Target, plasmid stabilization protein from Sphingomonas: MKVRLTETARAELRAIGDWIAQDDPERAASFTVELLERAWALSTFPAAYPLLEAFAHRGIRRCAFGKYLILYRIMAPDIEVLHFIHGARDVAALLGSEPH

Starting nanobody, numbered sequentially along the chain: QVQLVESGGGLVQPGGSLRLSCAASGSKLRNSSTGWYRQAPGKQRELVAHIFSGSPIEYADSVKGRFTISRDNAKNTVYLQMNSLKPEDTAVYYCNERRFPLEDLDEGTIDPTESWGQGTQVTVSS

Computed backbone of the complex, before any changes:
């Protein structure tokens, strides 16, 4: 299976990197790679992480990585990464406002 | 151009120790996932130890407690300290680096680039 980022997820990853880079440019680069590798590794065991309870009917799962979440779903033959977000964000509000 | 150069292999008696080194050029190991794999004659290449991005470490069950992987970011080098060596550890040991590009992805697909060293022979024999 291949792992594919939505346009939204790509923009969020860049924004996370830009936020960190204000204080620590080397850490911004290394952390971005950490998130990409964790997302890529989803292809090994795609169902390893729990369904997001309120959005299980949409097949949305969450993988925690430090203070961040990777929100994704299995869209065979691919894995679709929907979001990279800070865990303090209102996930239900974010996903409730998005088209399917 | 990325190059990985292994060193430190050799012949050692059972119970002995070796330290393998993998020096990288053309990339920064701190921004990649890197590790050691081995291949014995007639067998498939297998994981030995791997430092994932962000420093989670995975070891093969057969080497846990005996081998230690580490990375020196200043020297751009990854090491494998091998203690309590056994004849079944005899193999060619390969350094691997997996890099994740940060620039525009082809249609959003994550497609890492891998590099391998040429290998260093470890022989554990009485």
């Amino acid at each position: 299976m291949k792992v594919r980022l939505t346009e939204t997820a790509r923009a969020e990853l860049r924004a996370i990197g830009d936020w960190i880079a204000q204080d620590d440019p080397e850490r911004a680069a290394s952390f971005t790679v950490e998130l990409l590798e964790r997302a890529w590794a989803l292809s090994t065991f795609p169902a390893a992480y729990p369904l997001l309870e309120a959005f299980a009917h949409r097949g949305i799962r969450r993988c925690a990585f430090g203070k961040y979440l990777i929100l994704y779903r299995i869209m065979a033959p691919d894995i679709e990464v929907l979001h990279f977000i800070h865990g303090a964000r209102d996930v239900a509000a974010l996903l409730g406002s998005e088209p399917h | 151009q990325v190059q990985l150069v292994e060193s430190g292999g050799g012949l050692v008696q059972p119970g002995g120790s070796l330290r393998l080194s993998c020096a990288a050029s053309g990339s920064k190991l701190r921004n990649s996932s890197t590790g050691w794999y081995r291949q014995a004659p007639g067998k498939q290449r297998e994981l030995v130890a791997h430092i994932f991005s962000g420093s989670p470490i995975e070891y093969a069950d057969s080497v846990k407690g005996r081998f230690t992987i580490s990375r020196d970011n200043a020297k751009n080098t990854v090491y494998l300290q091998m203690n309590s060596l056994k004849p079944e550890d005899t193999a060619v040991y390969y350094c691997n680096e997996r890099r994740f590009p940060l620039e525009d992805l082809d249609e959003g697909t994550i497609d890492p680039t891998e590099s391998w060293g040429q290998g260093t022979q470890v022989t554990v024999s009485s």

All structures and binding effects here are computed predictions, not experimental measurements.

## Round 1

Q: Is F100V/L105I/E107Q predicted to improve on the starting nanobody, our initial template?

A: No, it is a large step backward. In CDR3, I105 trades a backbone hydrogen bond to target R10 for broader packing, while Q107 stays peripheral. V100 loses phenylalanine's reach to target V33 and W40, a plausible cost.

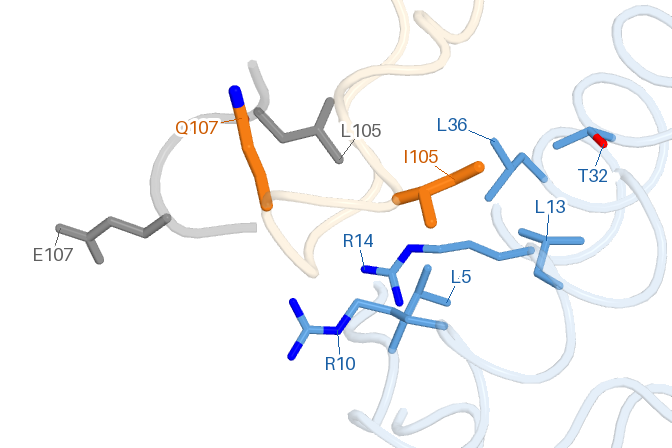
L105I/E107Q near target R10, L13 and R14, with the old binder overlaid on the new pose (old side chains gray, new orange, target blue). The close-ups each come from a single predicted structure, whose polar contacts are dashed; only those that persist from model to model count as bonds in the text.

## Round 2

Q: After F52L/F100L/P112K, is binding expected to be tighter or looser?

A: Much looser, it seems, with no reliable modelled placement. In the template, F52 meets target E37, while F100 and P112 both rest against target W40. Disturbing the nonpolar cover on this tryptophan may contribute.

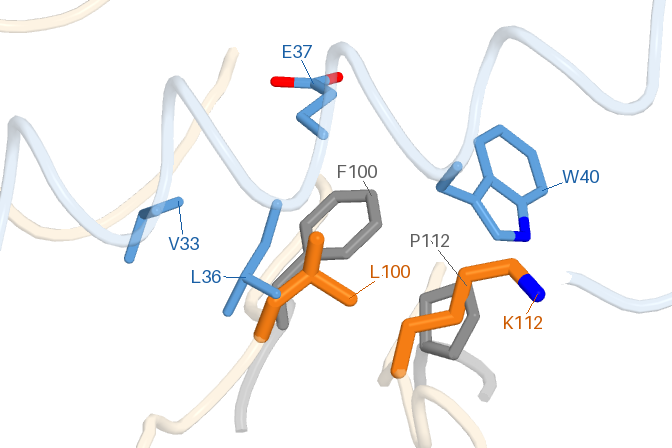
F100L/P112K beside target L36, E37 and W40.

## Round 3

Q: What does P56V/F100I do to predicted target engagement?

A: It probably weakens it greatly. Binder P56 has no stable contact to lose, whereas F100 spans target V33, L36, E37 and W40. The variant cannot be placed with confidence, so the cause is uncertain.

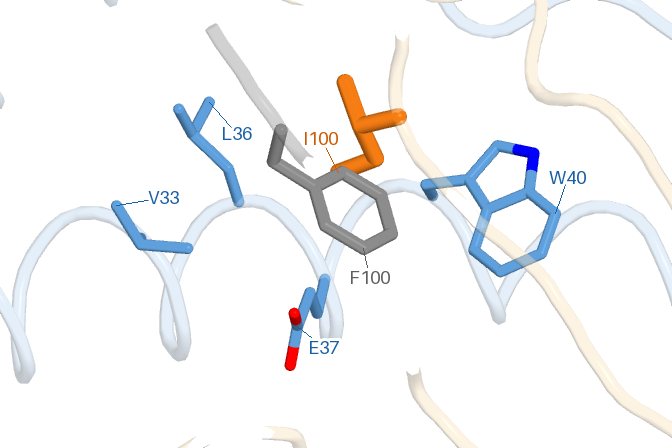
F100I beside target V33, L36, E37 and W40.

## Round 4

Q: Is R30L/T109M/I110Y predicted to bind worse than the template?

A: Yes, far worse, and its position on the target is unresolved. Leucine cannot keep R30's salt bridge to target E26, and tyrosine may crowd I110's niche among target V3, L5, L36, A39 and W40. The starting design remains the template.

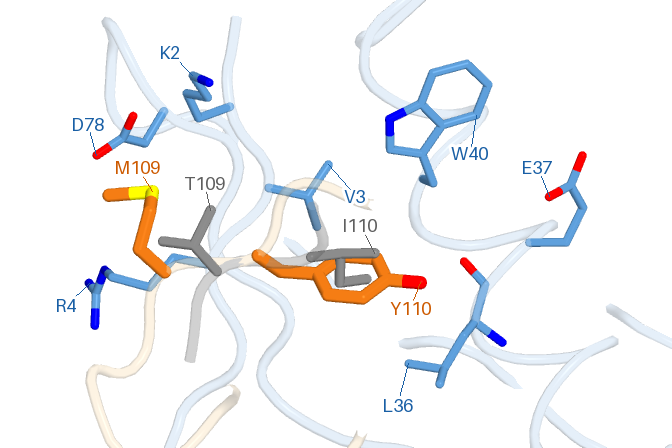
T109M/I110Y near target K2, V3, L36 and W40.

## Round 5

Q: Is F52L/P56V/R98K a predicted improvement?

A: Yes, and it becomes the template. In CDR2, L52 adds target R38 to its E37 contact, V56 reaches target F65, and the unchanged E58 gains a salt bridge to R38 and contact with target F45. K98 stays against target W40 but loses arginine's salt bridge to E37. The wider CDR2 footprint may outweigh that loss.

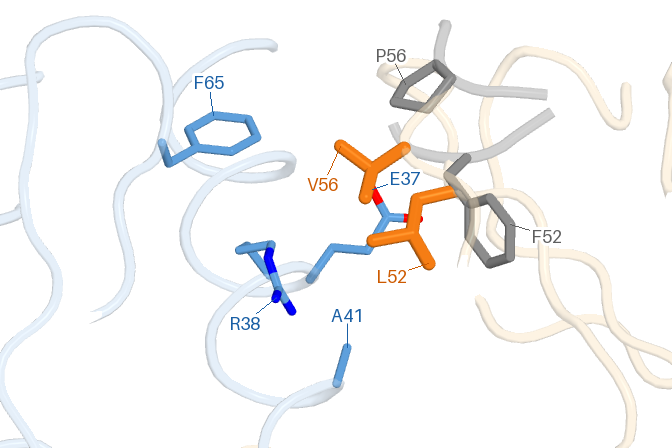
F52L/P56V beside target E37, R38, A41 and F65.

## Round 6

Q: After N31K/S33I/E103A, is modelled binding tighter or looser?

A: Tighter, it seems, and all three mutations carry forward. In CDR1, I33 gives up a backbone hydrogen bond to target E37 but now also meets W40, whose broad ring suits a hydrophobic neighbor. Binder K31 only grazes the target, and A103 makes no lasting contact.

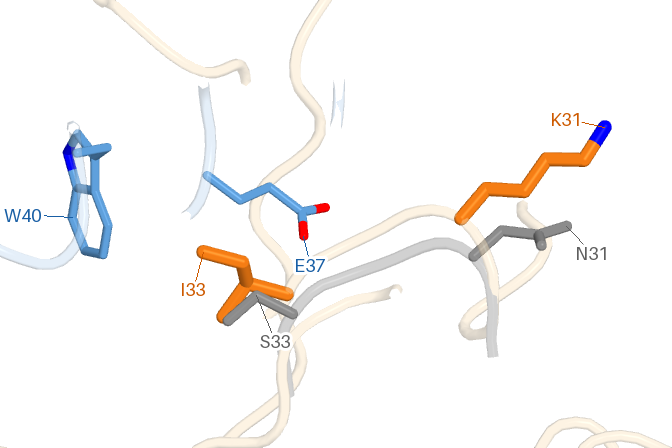
N31K/S33I near target E37 and W40.

## Round 7

Q: What is the predicted consequence of F100L/D104N for engagement?

A: Probably weaker engagement, so the template stands. L100 keeps target L36 and E37 but loses W40, and neutral N104 gives up aspartate's salt bridge to target R14. Either loss could matter.

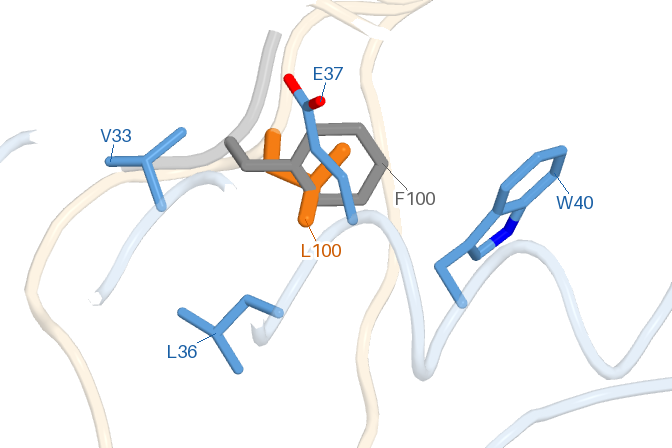
F100L beside target V33, L36, E37 and W40.

## Round 8

Q: Is G54S/T109V expected to bind worse than the template?

A: No, better, and it becomes the new template. S54 fits against target E34 and F65, where glycine made only glancing contact with the helix. V109 adds target R4 to its K2 contact. Valine favors extended backbones, which may suit this stretch of CDR3 paired with a target strand.

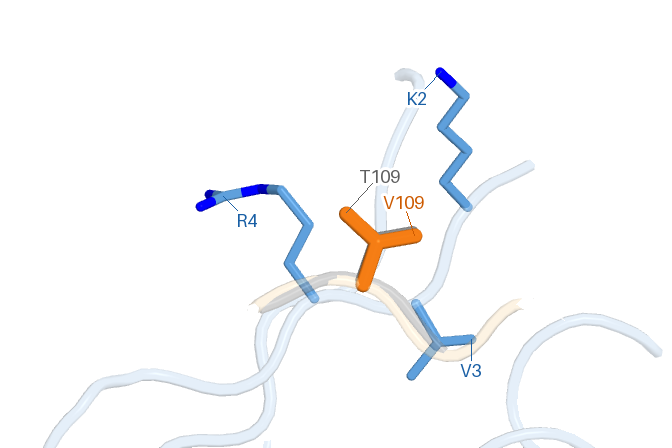
T109V alongside target K2, V3 and R4.

## Round 9

Q: Is Y59F/G108S predicted to improve on the template?

A: No, it is roughly equal and is not kept. Either ring at binder position 59 only brushes target F45. S108 preserves the main-chain hydrogen bond to target L5, which needs no particular side chain.

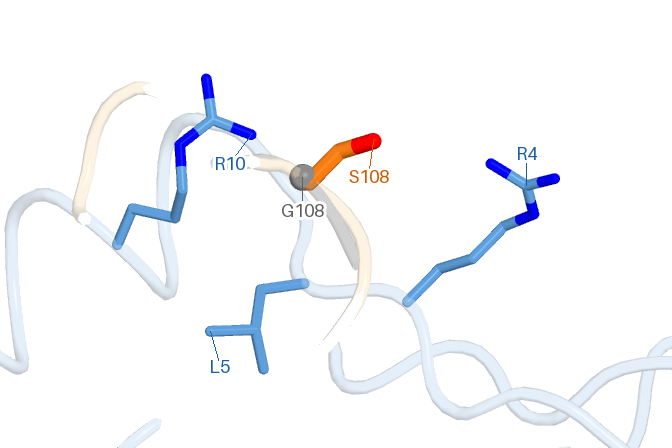
G108S near target R4, L5 and R10.

## Round 10

Q: After E107S/G108L, is computed binding tighter or looser?

A: Apparently neither, so the template stays. L108 keeps the backbone bond to target L5 and reaches E7 and R10, while binder D106 gains a salt bridge to target R14. These extra contacts bring no evident benefit.

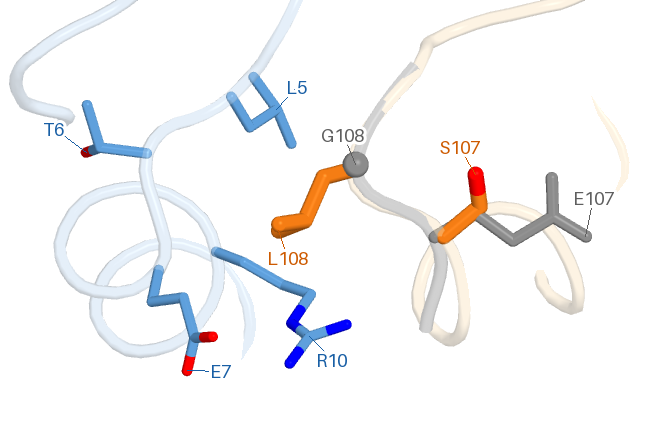
E107S/G108L near target L5, E7 and R10.

## Round 11

Q: How should L52R/G108N affect predicted engagement?

A: It probably becomes much weaker, although N108 adds hydrogen bonds to target E7 and R10. R52 hardly meets target E37, binder L47 loses target T44 and F45, and binder S54 loses target F65. A long, charged side chain near target R38 may unsettle this flank.

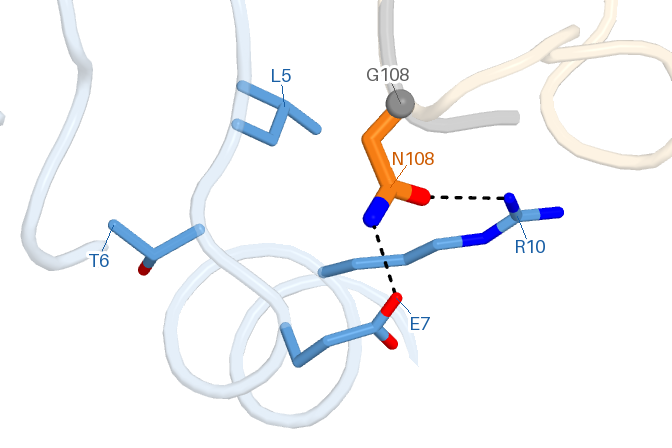
G108N near target L5, E7 and R10.

## Round 12

Q: Is K31Y/L52N/Y59K predicted to bind worse than the template?

A: Yes, far worse. Y31 gains target A29 and S30, and N52 hydrogen-bonds to target E37. However, K59 leaves target F45, and binder L47 and S54 lose the same contacts as in round 11. Polar bonding may be a poor substitute for leucine's fit.

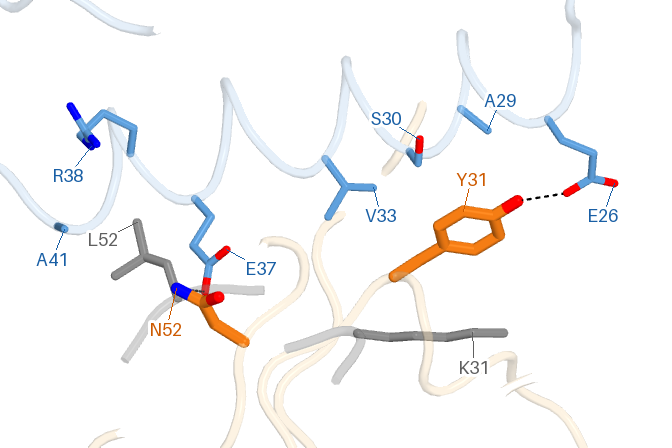
K31Y/L52N near target A29, S30, E37 and R38.

## Round 13

Q: Is K31N/L52G an expected improvement?

A: No, it is a large step backward. N31 loses only faint contact, while G52 has no side chain to lay against target E37. Together with the previous two rounds, this suggests that binder L52 matters, though no variant isolates it.

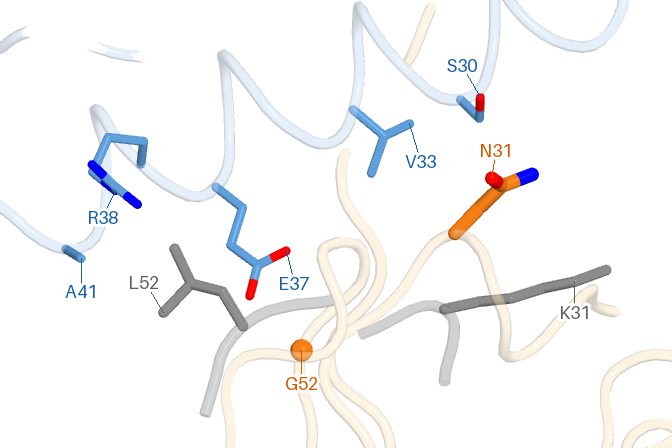
K31N/L52G near target V33, E37 and R38.

## Round 14

Q: After L102F/I110T, is predicted binding tighter or looser?

A: Looser, it seems. T110 retains the backbone bond to target V3 but loses packing with V3, L5 and A39, as might be expected of a smaller, polar residue in a hydrophobic niche. F102 keeps target T32 but loses A29 and V33.

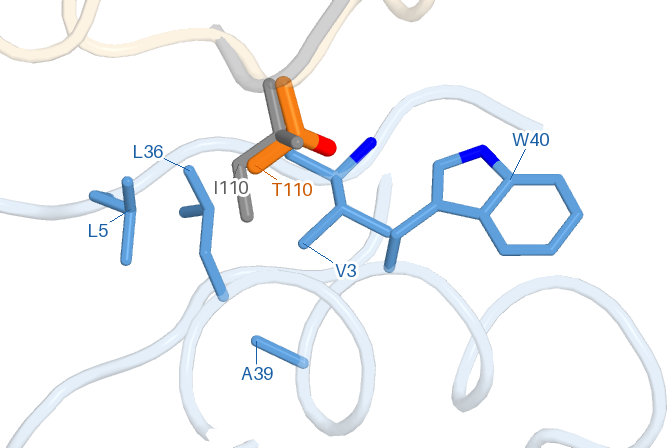
I110T among target V3, L5, L36, A39 and W40.

## Round 15

Q: What does F100Y/L105I/G108N do to modelled engagement?

A: It probably weakens it sharply. Y100 keeps target W40 but loses L36 and E37, and binder I33 and K98 come away from W40. The added hydroxyl may disrupt this cluster. I105's packing with target L13 and R14 and N108's hydrogen bond to target R10 apparently do not compensate.

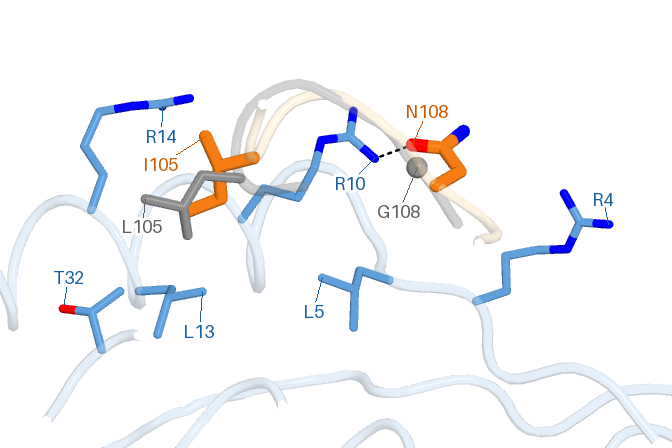
L105I/G108N near target L5, R10, L13 and R14.

## Round 16

Q: Is V56I/F100I/E107S predicted to bind worse than the template?

A: No, they are comparable, and the template stays. I100 preserves contact with target L36, E37 and W40, while I56 settles against target F65. F100I was also part of the setback in round 3, so tolerance for it may depend on the surrounding binder residues.

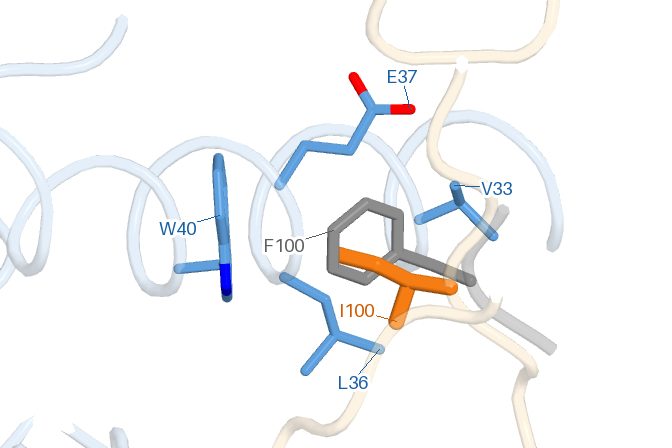
F100I near target V33, L36, E37 and W40.

## Round 17

Q: Is I33V/L52Y/F100S predicted to improve on the template?

A: No, it is far worse, and no dependable complex emerges. V33 and S100 shrink side chains that cover target E37 and W40 in the template, while Y52 adds bulk nearby. Lost hydrophobic packing is a plausible cause.

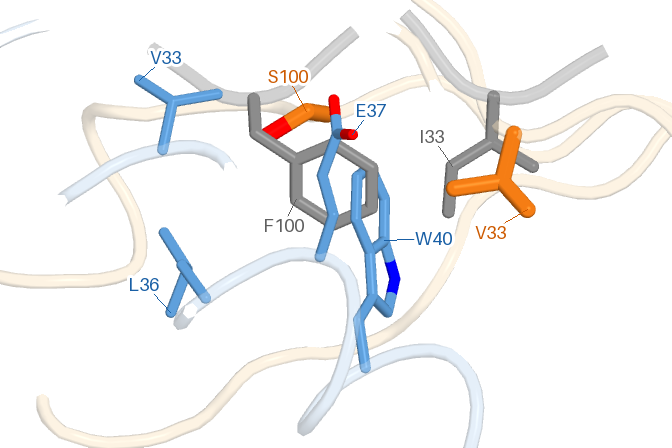
I33V/F100S near target L36, E37 and W40.

## What the target wants

The best design is the template from round 8, which carries N31K/S33I/F52L/G54S/P56V/R98K/E103A/T109V and is predicted to bind far better than the start.

Its sequence: QVQLVESGGGLVQPGGSLRLSCAASGSKLRKSITGWYRQAPGKQRELVAHILSSSVIEYADSVKGRFTISRDNAKNTVYLQMNSLKPEDTAVYYCNEKRFPLADLDEGVIDPTESWGQGTQVTVSS

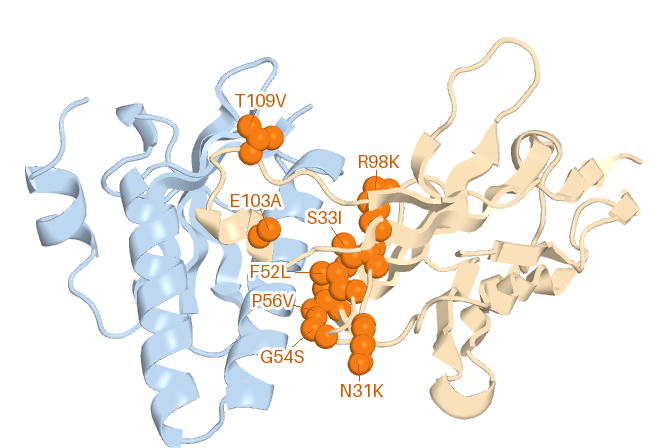
The final complex, with the target pale blue, the binder pale orange and side chains that differ from the start as orange spheres.

The predictions favor nonpolar cover over the target helix at L36, E37 and W40, supplied by binder I33, F100 and P112 with help from K98. Phenylalanine suits position 100, and isoleucine is tolerated in one setting. Along the target strand, they favor backbone pairing from binder positions 108 and 110, with valine at 109 and isoleucine at 110 filling the niche between strand and helix. Position 108 also accepts serine or leucine.

On the other flank, they favor leucine at binder 52, a small serine at 54 against target E34 and F65, and an acidic E58 paired with target R38. Framework L47 supports this side against target T44 and F45.

The predictions disfavor variants with arginine, asparagine, glycine or tyrosine at binder 52; valine, leucine, tyrosine or serine at 100; and threonine or tyrosine at 110. Because the mutations come in groups, these preferences are inferences. Extra polar contacts at the rim do not appear to make up for lost packing.